# Side-chain requirements at a nanobody interface with a tryptophan repeat protein

The target is a tryptophan repeat gene family protein, or possibly one domain of it, with this sequence: MEMNKLIELGKWSEISIIENLSEEFMDKYQYQLDWGYICQAQNLSENFMRSHENKMVWNFISKYQNLTESFINDYQNKLNWDLISMYQNLSKINIEKFKHKLNWKLISQYQNMSESFKNKYENKINWKLFEKFNKNKK

The starting binder is a 118-residue nanobody: QVQLQESGGGLVQAGGSLRLSCAASGTTSGINVMGWYRQAPGKEREFVATIARNRRTRYADSVKGRFTISRDNAKNTVYLQMNSLKPEDTAVYYCAVEEFGSLGPDYWGQGTQVTVSS

Predicted starting complex, target first:
Amino acid sequence: MEMNKLIELGKWSEISIIENLSEEFMDKYQYQLDWGYICQAQNLSENFMRSHENKMVWNFISKYQNLTESFINDYQNKLNWDLISMYQNLSKINIEKFKHKLNWKLISQYQNMSESFKNKYENKINWKLFEKFNKNKK
Amino acid sequence: QVQLQESGGGLVQAGGSLRLSCAASGTTSGINVMGWYRQAPGKEREFVATIARNRRTRYADSVKGRFTISRDNAKNTVYLQMNSLKPEDTAVYYCAVEEFGSLGPDYWGQGTQVTVSS
Repeated sequence: MEMNKLIELGKWSEISIIENLSEEFMDKYQYQLDWGYICQAQNLSENFMRSHENKMVWNFISKYQNLTESFINDYQNKLNWDLISMYQNLSKINIEKFKHKLNWKLISQYQNMSESFKNKYENKINWKLFEKFNKNKK
Repeated sequence: QVQLQESGGGLVQAGGSLRLSCAASGTTSGINVMGWYRQAPGKEREFVATIARNRRTRYADSVKGRFTISRDNAKNTVYLQMNSLKPEDTAVYYCAVEEFGSLGPDYWGQGTQVTVSS
């Protein structure tokens, strides 16, 4: 079904999951779009997320968007730290700054950890969980 | 209700390649994340790779650099290209899908056997 027809019929949930909606389009239709679906299905720039922060579903931002350290820092009280620990690329953030917010059980299960990272954070890592979920690793 | 059909498993020599496919059918409009898990005999099922509708991928450390996940959204199909296979990759590989709003898999396939001989 074509986009103009979906808009005419008010199919905003279907529109919200169409691949690669432009930020201009998402801004134009921000009051009709389903922001739960947008936060999961679209790649959002940090500038767009900042300018539409009241539309953001922060659990889905934490899980599905690639976030910089500066964005994580600015929104640290809105973001879900369990989902950050599970799904964000921690090599791009200053772990020492956030080590008390991070969930080390979830990091031990879900994250790729370098040997230097494992050595540095040996006392934080849950080695039982790491071995359970990483037993095929050499 | 979503149904998942895996294909592409089999027997391969170490160093070889296989390509797994999983087609989703039924009520597929709610599917966000598609992925692969595997289970070797006597072991727990483990994460292999996922790909979200926004194309963000995740890989288990043991397969990163060797396996590539991709998807065809029009066909509701996810693929796993497995290169440089090792005997340790021997397992039943399960397709899994996660709906929007879920935090883990909602539907599982029946599995396809991958056997890597030395």

The site is largely helical. The binder's CDR1 and CDR3 approach the target's helical residues, including Q40 and Y64, while CDR2 reaches loop residues such as E19, N43 and N66. Both chains are numbered sequentially, with no antibody numbering scheme.

All structures and binding outcomes here are computational estimates, and none has been measured. Each variant is made from, and compared with, the best design up to that point, called the working design.

## Around the target's Y64

The replacement N32->V in CDR1 raises computed binding. The asparagine hydrogen-bonds to the target's Y64, whereas valine packs against both Y64 and Q40, suggesting that a compact nonpolar group suits this spot better. The binder's R53 and N54 also gain contacts, so the benefit may not be purely local. V32 enters the working design.

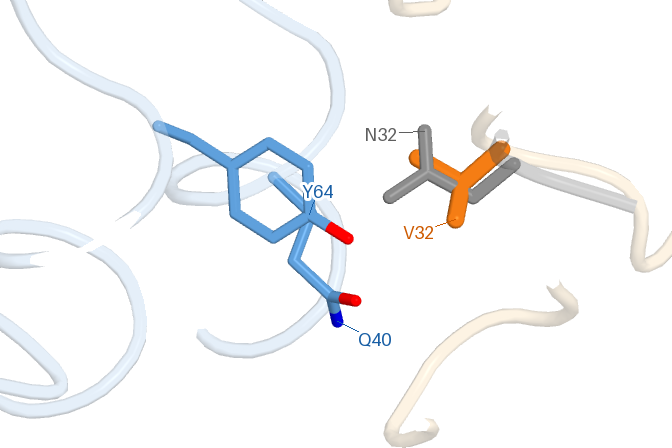
N32->V beside the target's Q40 and Y64, with the old side chain in gray, the new one in orange and target residues in blue. These views use one predicted model apiece and draw its polar contacts as dashes; the text follows the consensus of the predictions, so the two can differ.

A52->V in CDR2 makes a far poorer predicted binder. Alanine lies against the target's Y64, and with valine the complex can no longer be modelled reliably. A plausible inference is that there is no room for a branched side chain so close to the ring.

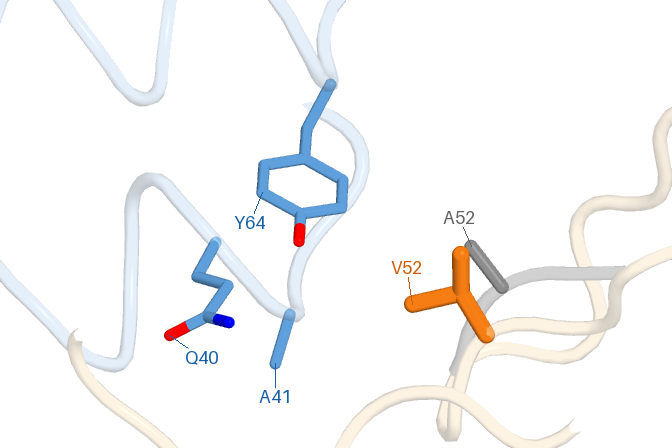
A52->V near the target's Q40, A41 and Y64.

E98->R in CDR3 is expected to hurt severely. The glutamate forms a salt bridge with the target's K63, while the arginine variant finds no dependable placement. Reversing the charge probably turns an attraction into a repulsion.

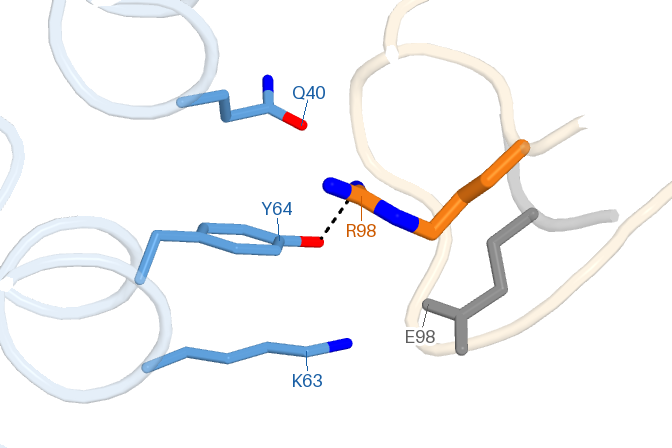
E98->R near the target's Q40, K63 and Y64.

## CDR2 and its neighbors along the target's loops

The combination R56->Y/G101->E/S102->M ranks far lower. In the working design, R56 hydrogen-bonds to the target's N66 and the backbone of K63 and Y87. The backbone of G101 bonds to the target's Q40, and S102 only grazes K63 and Y64. The variant's binding geometry is uncertain, and the loss cannot be assigned to any one replacement.

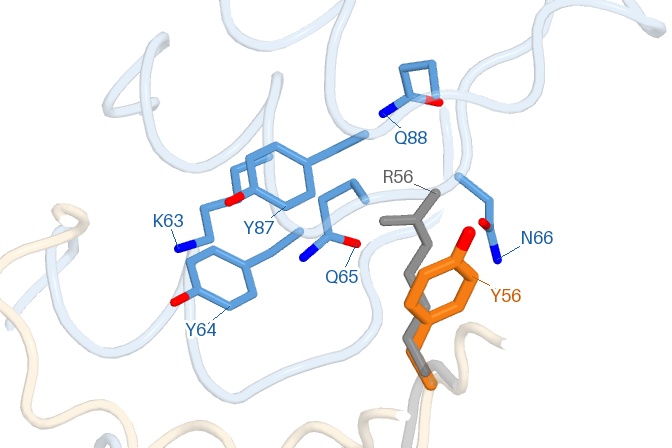
R56->Y, with the variant laid onto the earlier design's pose, near the target's K63, N66 and Y87.

With N54->T, computed binding drops sharply. The asparagine nestles against the target's A41, Q42 and N43, hydrogen-bonding to N43 and to the backbone of A41, Q42 and Y64. No trustworthy complex emerges with threonine, whose shorter side chain probably cannot match an amide that both donates and accepts hydrogen bonds.

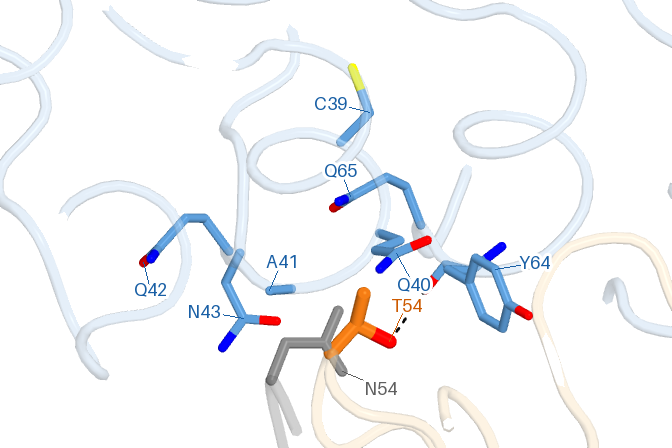
N54->T among the target's A41, Q42, N43 and Y64.

R53->K leaves predicted binding essentially unchanged. Lysine gives up the arginine's hydrogen bond to the backbone of the target's I17 but still rests against I17 and A41. The aliphatic stem common to both residues therefore seems more important than that bond. The working design keeps R53.

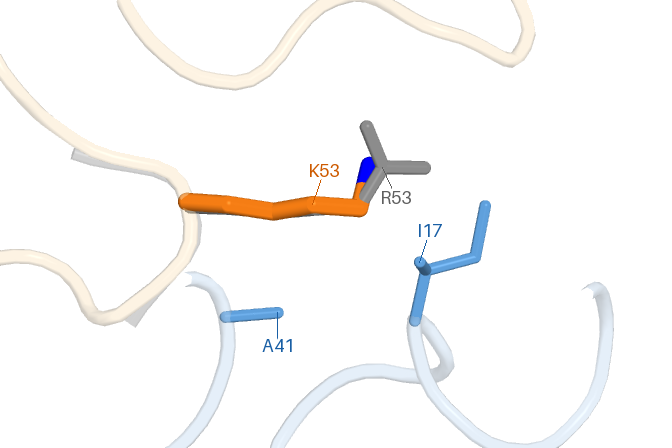
R53->K beside the target's I17 and A41.

R56->E gives a much poorer predicted binder. Arginine's guanidinium group can donate hydrogen bonds to the backbone carbonyls of the target's K63 and Y87 as well as to N66. A carboxylate cannot donate in this way, which may be why the variant has no well-defined position on the target.

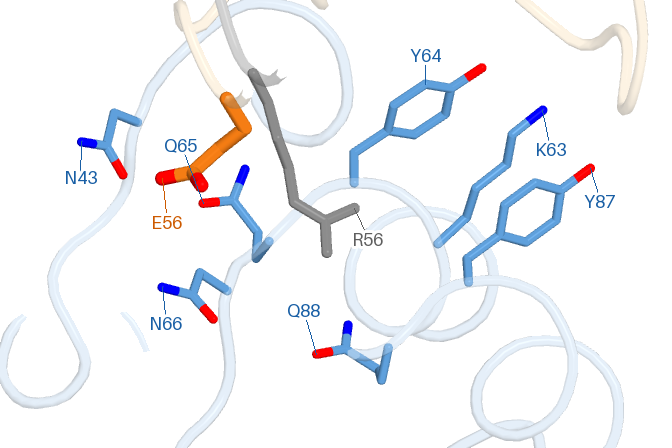
R56->E near the target's K63, N66 and Y87.

N54->S also ranks far lower. The variant cannot be placed with confidence, so its contacts are unknown. Serine lacks threonine's branch, which suggests that the shared problem is losing the amide's reach toward the target's Q42, N43 and Y64, more than any crowding.

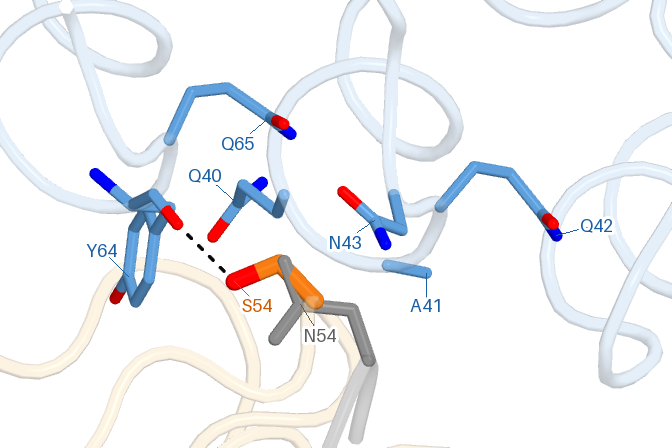
N54->S among the target's A41, Q42, N43 and Y64.

## CDR1 at the helical edge

S29->F is expected to help. Serine makes only glancing contact with the target's I17, but phenylalanine spreads across S13, E14, I17 and Y37. The ring probably extends the interface by covering nonpolar surface that serine leaves exposed. F29 joins V32 in the working design.

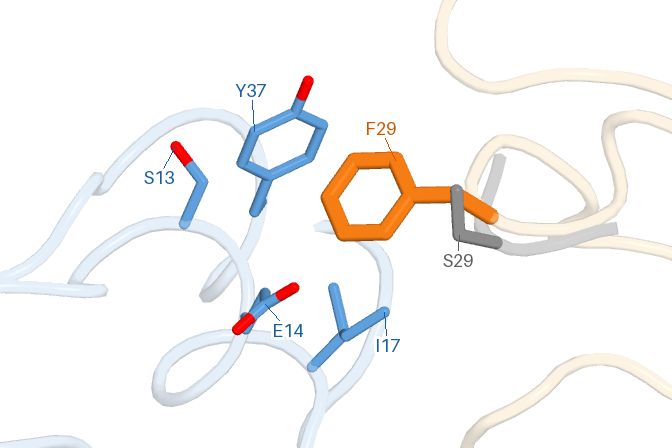
S29->F against the target's S13, E14, I17 and Y37.

## The center of the interface

On this new background, N54->S again sends computed binding far down. This time the contacts can be read: serine makes a backbone-to-backbone hydrogen bond with the target's A41, but the asparagine's links to Q42, N43 and Y64 disappear. The binder's R58 gains a bond to the backbone of the target's Y87, while A52 loses the target's Y64 and Y59 loses N112. The amide thus appears to help seat the whole CDR2 loop.

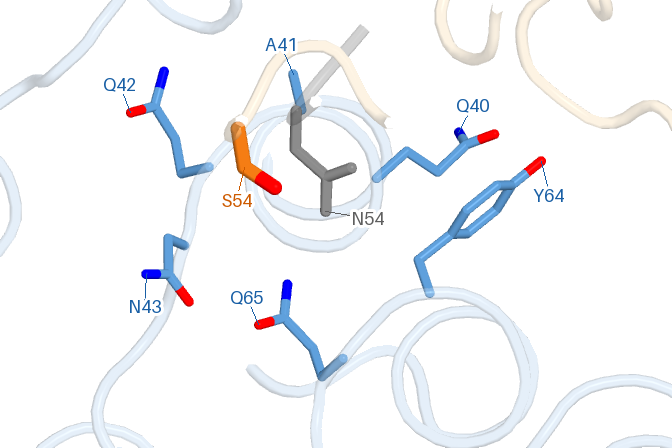
N54->S near the target's A41, Q42, N43 and Y64.

R56->F/F100->L/S102->H ranks far below the working design. F56 lies against the target's Y64 and N66 but makes none of the arginine's hydrogen bonds. L100 keeps contact with the target's I17, Y37 and Q40 but not A41, and H102 preserves the serine's backbone bond to K63. The binder's N54 also loses a bond to the target's N43, and Y59 its bond to N112. The missing polar contacts are a likely cause, although the replacements cannot be separated here.

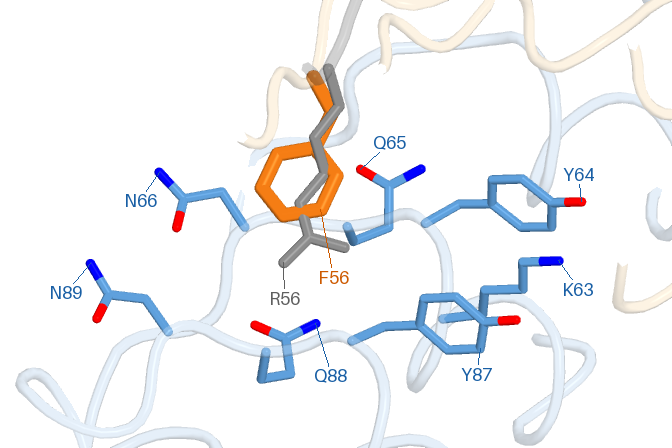
R56->F near the target's K63, Y64, N66 and Y87.

V32->L/N54->T/R55->G is expected to hurt badly. It alters the valine that sits against the target's Q40 and Y64, removes the asparagine's amide, and takes away R55's salt bridge with the target's E19. No reliable complex is predicted. N54->T alone was already very damaging in the models, so little can be concluded about the other two replacements.

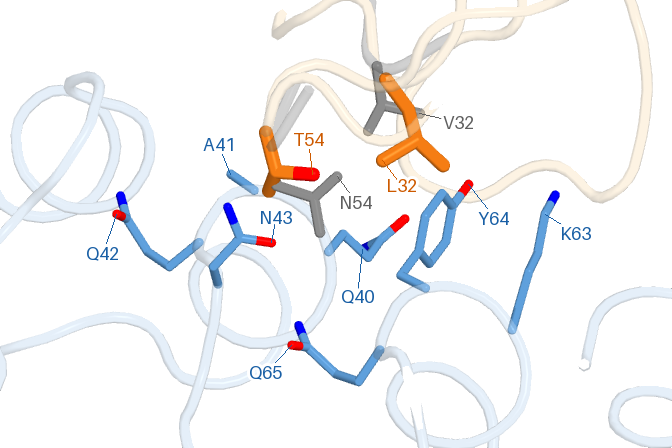
N54->T and V32->L, with the variant laid onto the earlier design's pose, near the target's Q40, N43 and Y64.

F100->L on its own lowers computed binding. Phenylalanine spans the target's I17, Y37, Q40 and A41, whereas leucine reaches only Y37 and Q40. Hydrophobic character alone seems insufficient, and the broad ring probably fills the space between these helical residues more completely.

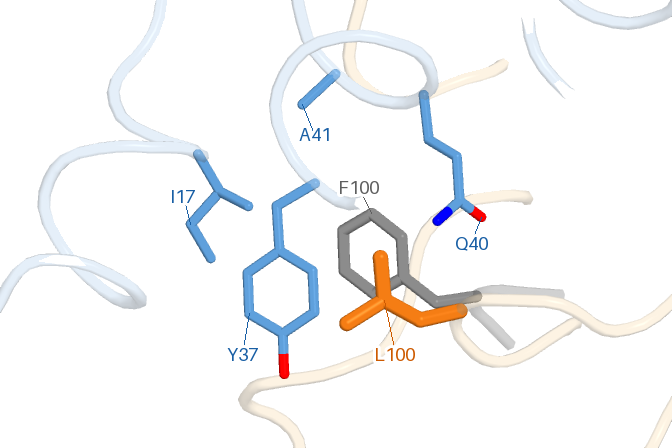
F100->L among the target's I17, Y37, Q40 and A41.

## The flanks and adjoining loop positions

R55->H/R58->W/G104->S yields a better predicted binder. H55 hydrogen-bonds to the target's E19 in place of the salt bridge. W58 leans on the target's Y87, as the arginine does, and adds a hydrogen bond to its backbone, a dual role that suits an indole ring. Position 104 has no persistent target contact before or after, and the binder's S102 loses its backbone bond to the target's K63. This variant cannot apportion the gain, and all three replacements pass into the working design.

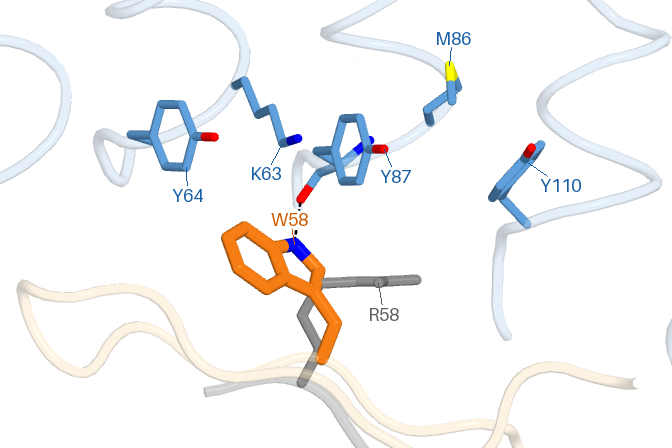
R58->W near the target's Y64, M86, Y87 and Y110.

Computed binding falls steeply with V32->L/N54->T/E99->L. V32 and N54 normally engage the target's Q40 to N43 stretch and Y64, while E99 has no lasting contact. The variant's placement is again uncertain. Losing the amide at position 54 could be explanation enough, leaving the effect of either leucine unresolved.

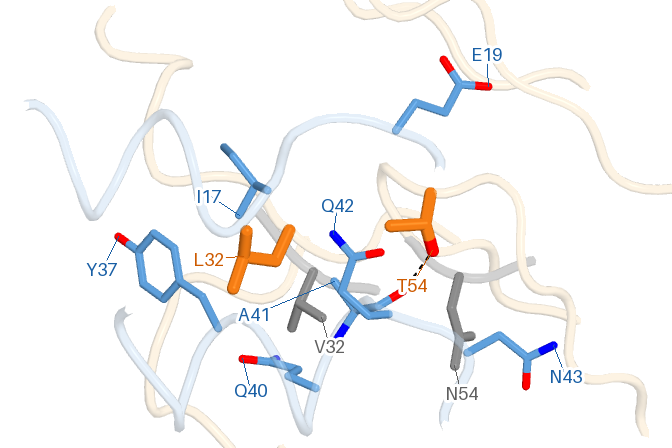
N54->T and V32->L near the target's Q40, A41, Q42 and N43.

I31->V/Y59->E/E99->L ranks lower. Positions 31 and 99 make no consistent target contact in either form, and E59 keeps the tyrosine's backbone hydrogen bond to the target's N112. Elsewhere, the binder's L103 gains a backbone bond to the target's K63, and F100 loses touch with A41. The contacts at the replaced positions do not explain the decline, though a shift in CDR3 is possible.

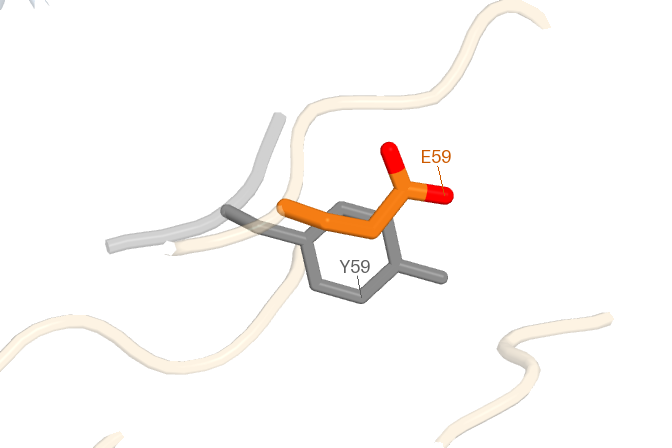
Y59->E, with no target residue close enough to be drawn.

Y59->E alone ranks about level with the working design, which keeps its tyrosine. The bond to the target's N112 comes from the binder's backbone and survives the change of side chain. The preceding decline therefore probably involves I31->V, E99->L or the combination.

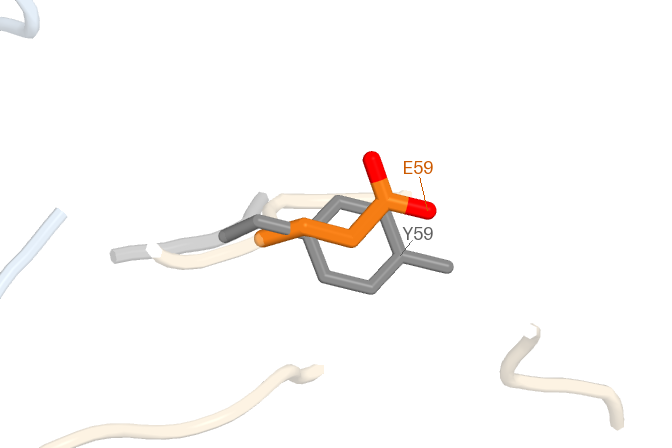
The single replacement Y59->E, with no target residue near enough to appear.

The reversion H55->R is expected to hurt. Arginine restores the salt bridge with the target's E19, but the binder's D61 loses its backbone hydrogen bond to the target's N112. The shorter histidine may let the loop sit more favorably, showing that a salt bridge need not outrank a hydrogen bond. This supports a contribution from H55, which stays, while the separate roles of W58 and S104 remain untested.

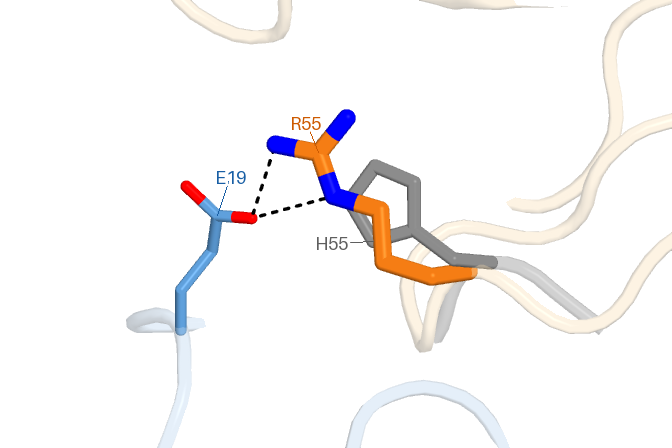
H55->R beside the target's E19.

## What the target asks of a binder

The best design overall carries S29->F/N32->V/R55->H/R58->W/G104->S. It ranks far above the starting nanobody, and its interface is predicted with confidence.

Its sequence is: QVQLQESGGGLVQAGGSLRLSCAASGTTFGIVVMGWYRQAPGKEREFVATIARNHRTWYADSVKGRFTISRDNAKNTVYLQMNSLKPEDTAVYYCAVEEFGSLSPDYWGQGTQVTVSS

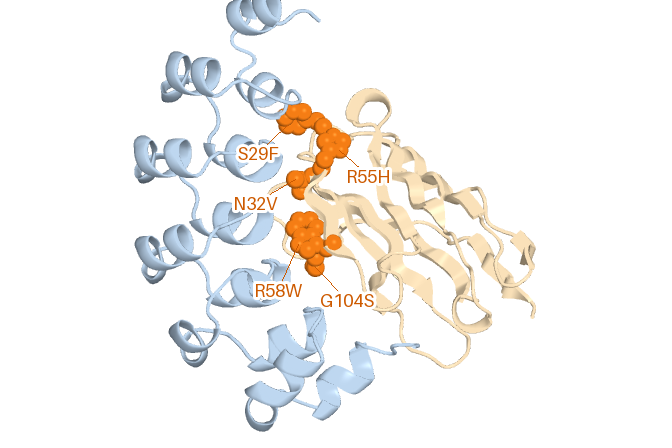
The final complex, with the target in pale blue, the binder in pale orange and side chains that differ from the start as orange spheres.

The predictions favor a precise polar core flanked by close nonpolar packing. In the core, the binder's N54 supplies an amide to the target's Q42, N43 and Y64, and R56 donates hydrogen bonds to the target's N66 and nearby backbone. The acidic E98 pairs with the target's K63.

Around this core, the models favor aromatic rings at binder positions 29 and 100 to cover the target's I17 and Y37, with valine at 32 and a small alanine at 52 against Y64. Histidine at 55 is preferred to arginine opposite the target's E19. Tryptophan at 58 fits against the target's Y87, although its individual benefit is unproven. Binder position 53 tolerates lysine, and position 59 tolerates glutamate.

The changes the predictions disfavor are short hydroxyl side chains at binder position 54, loss of arginine at 56, a positive charge at 98, added bulk at 52, and leucine in place of the ring at 100.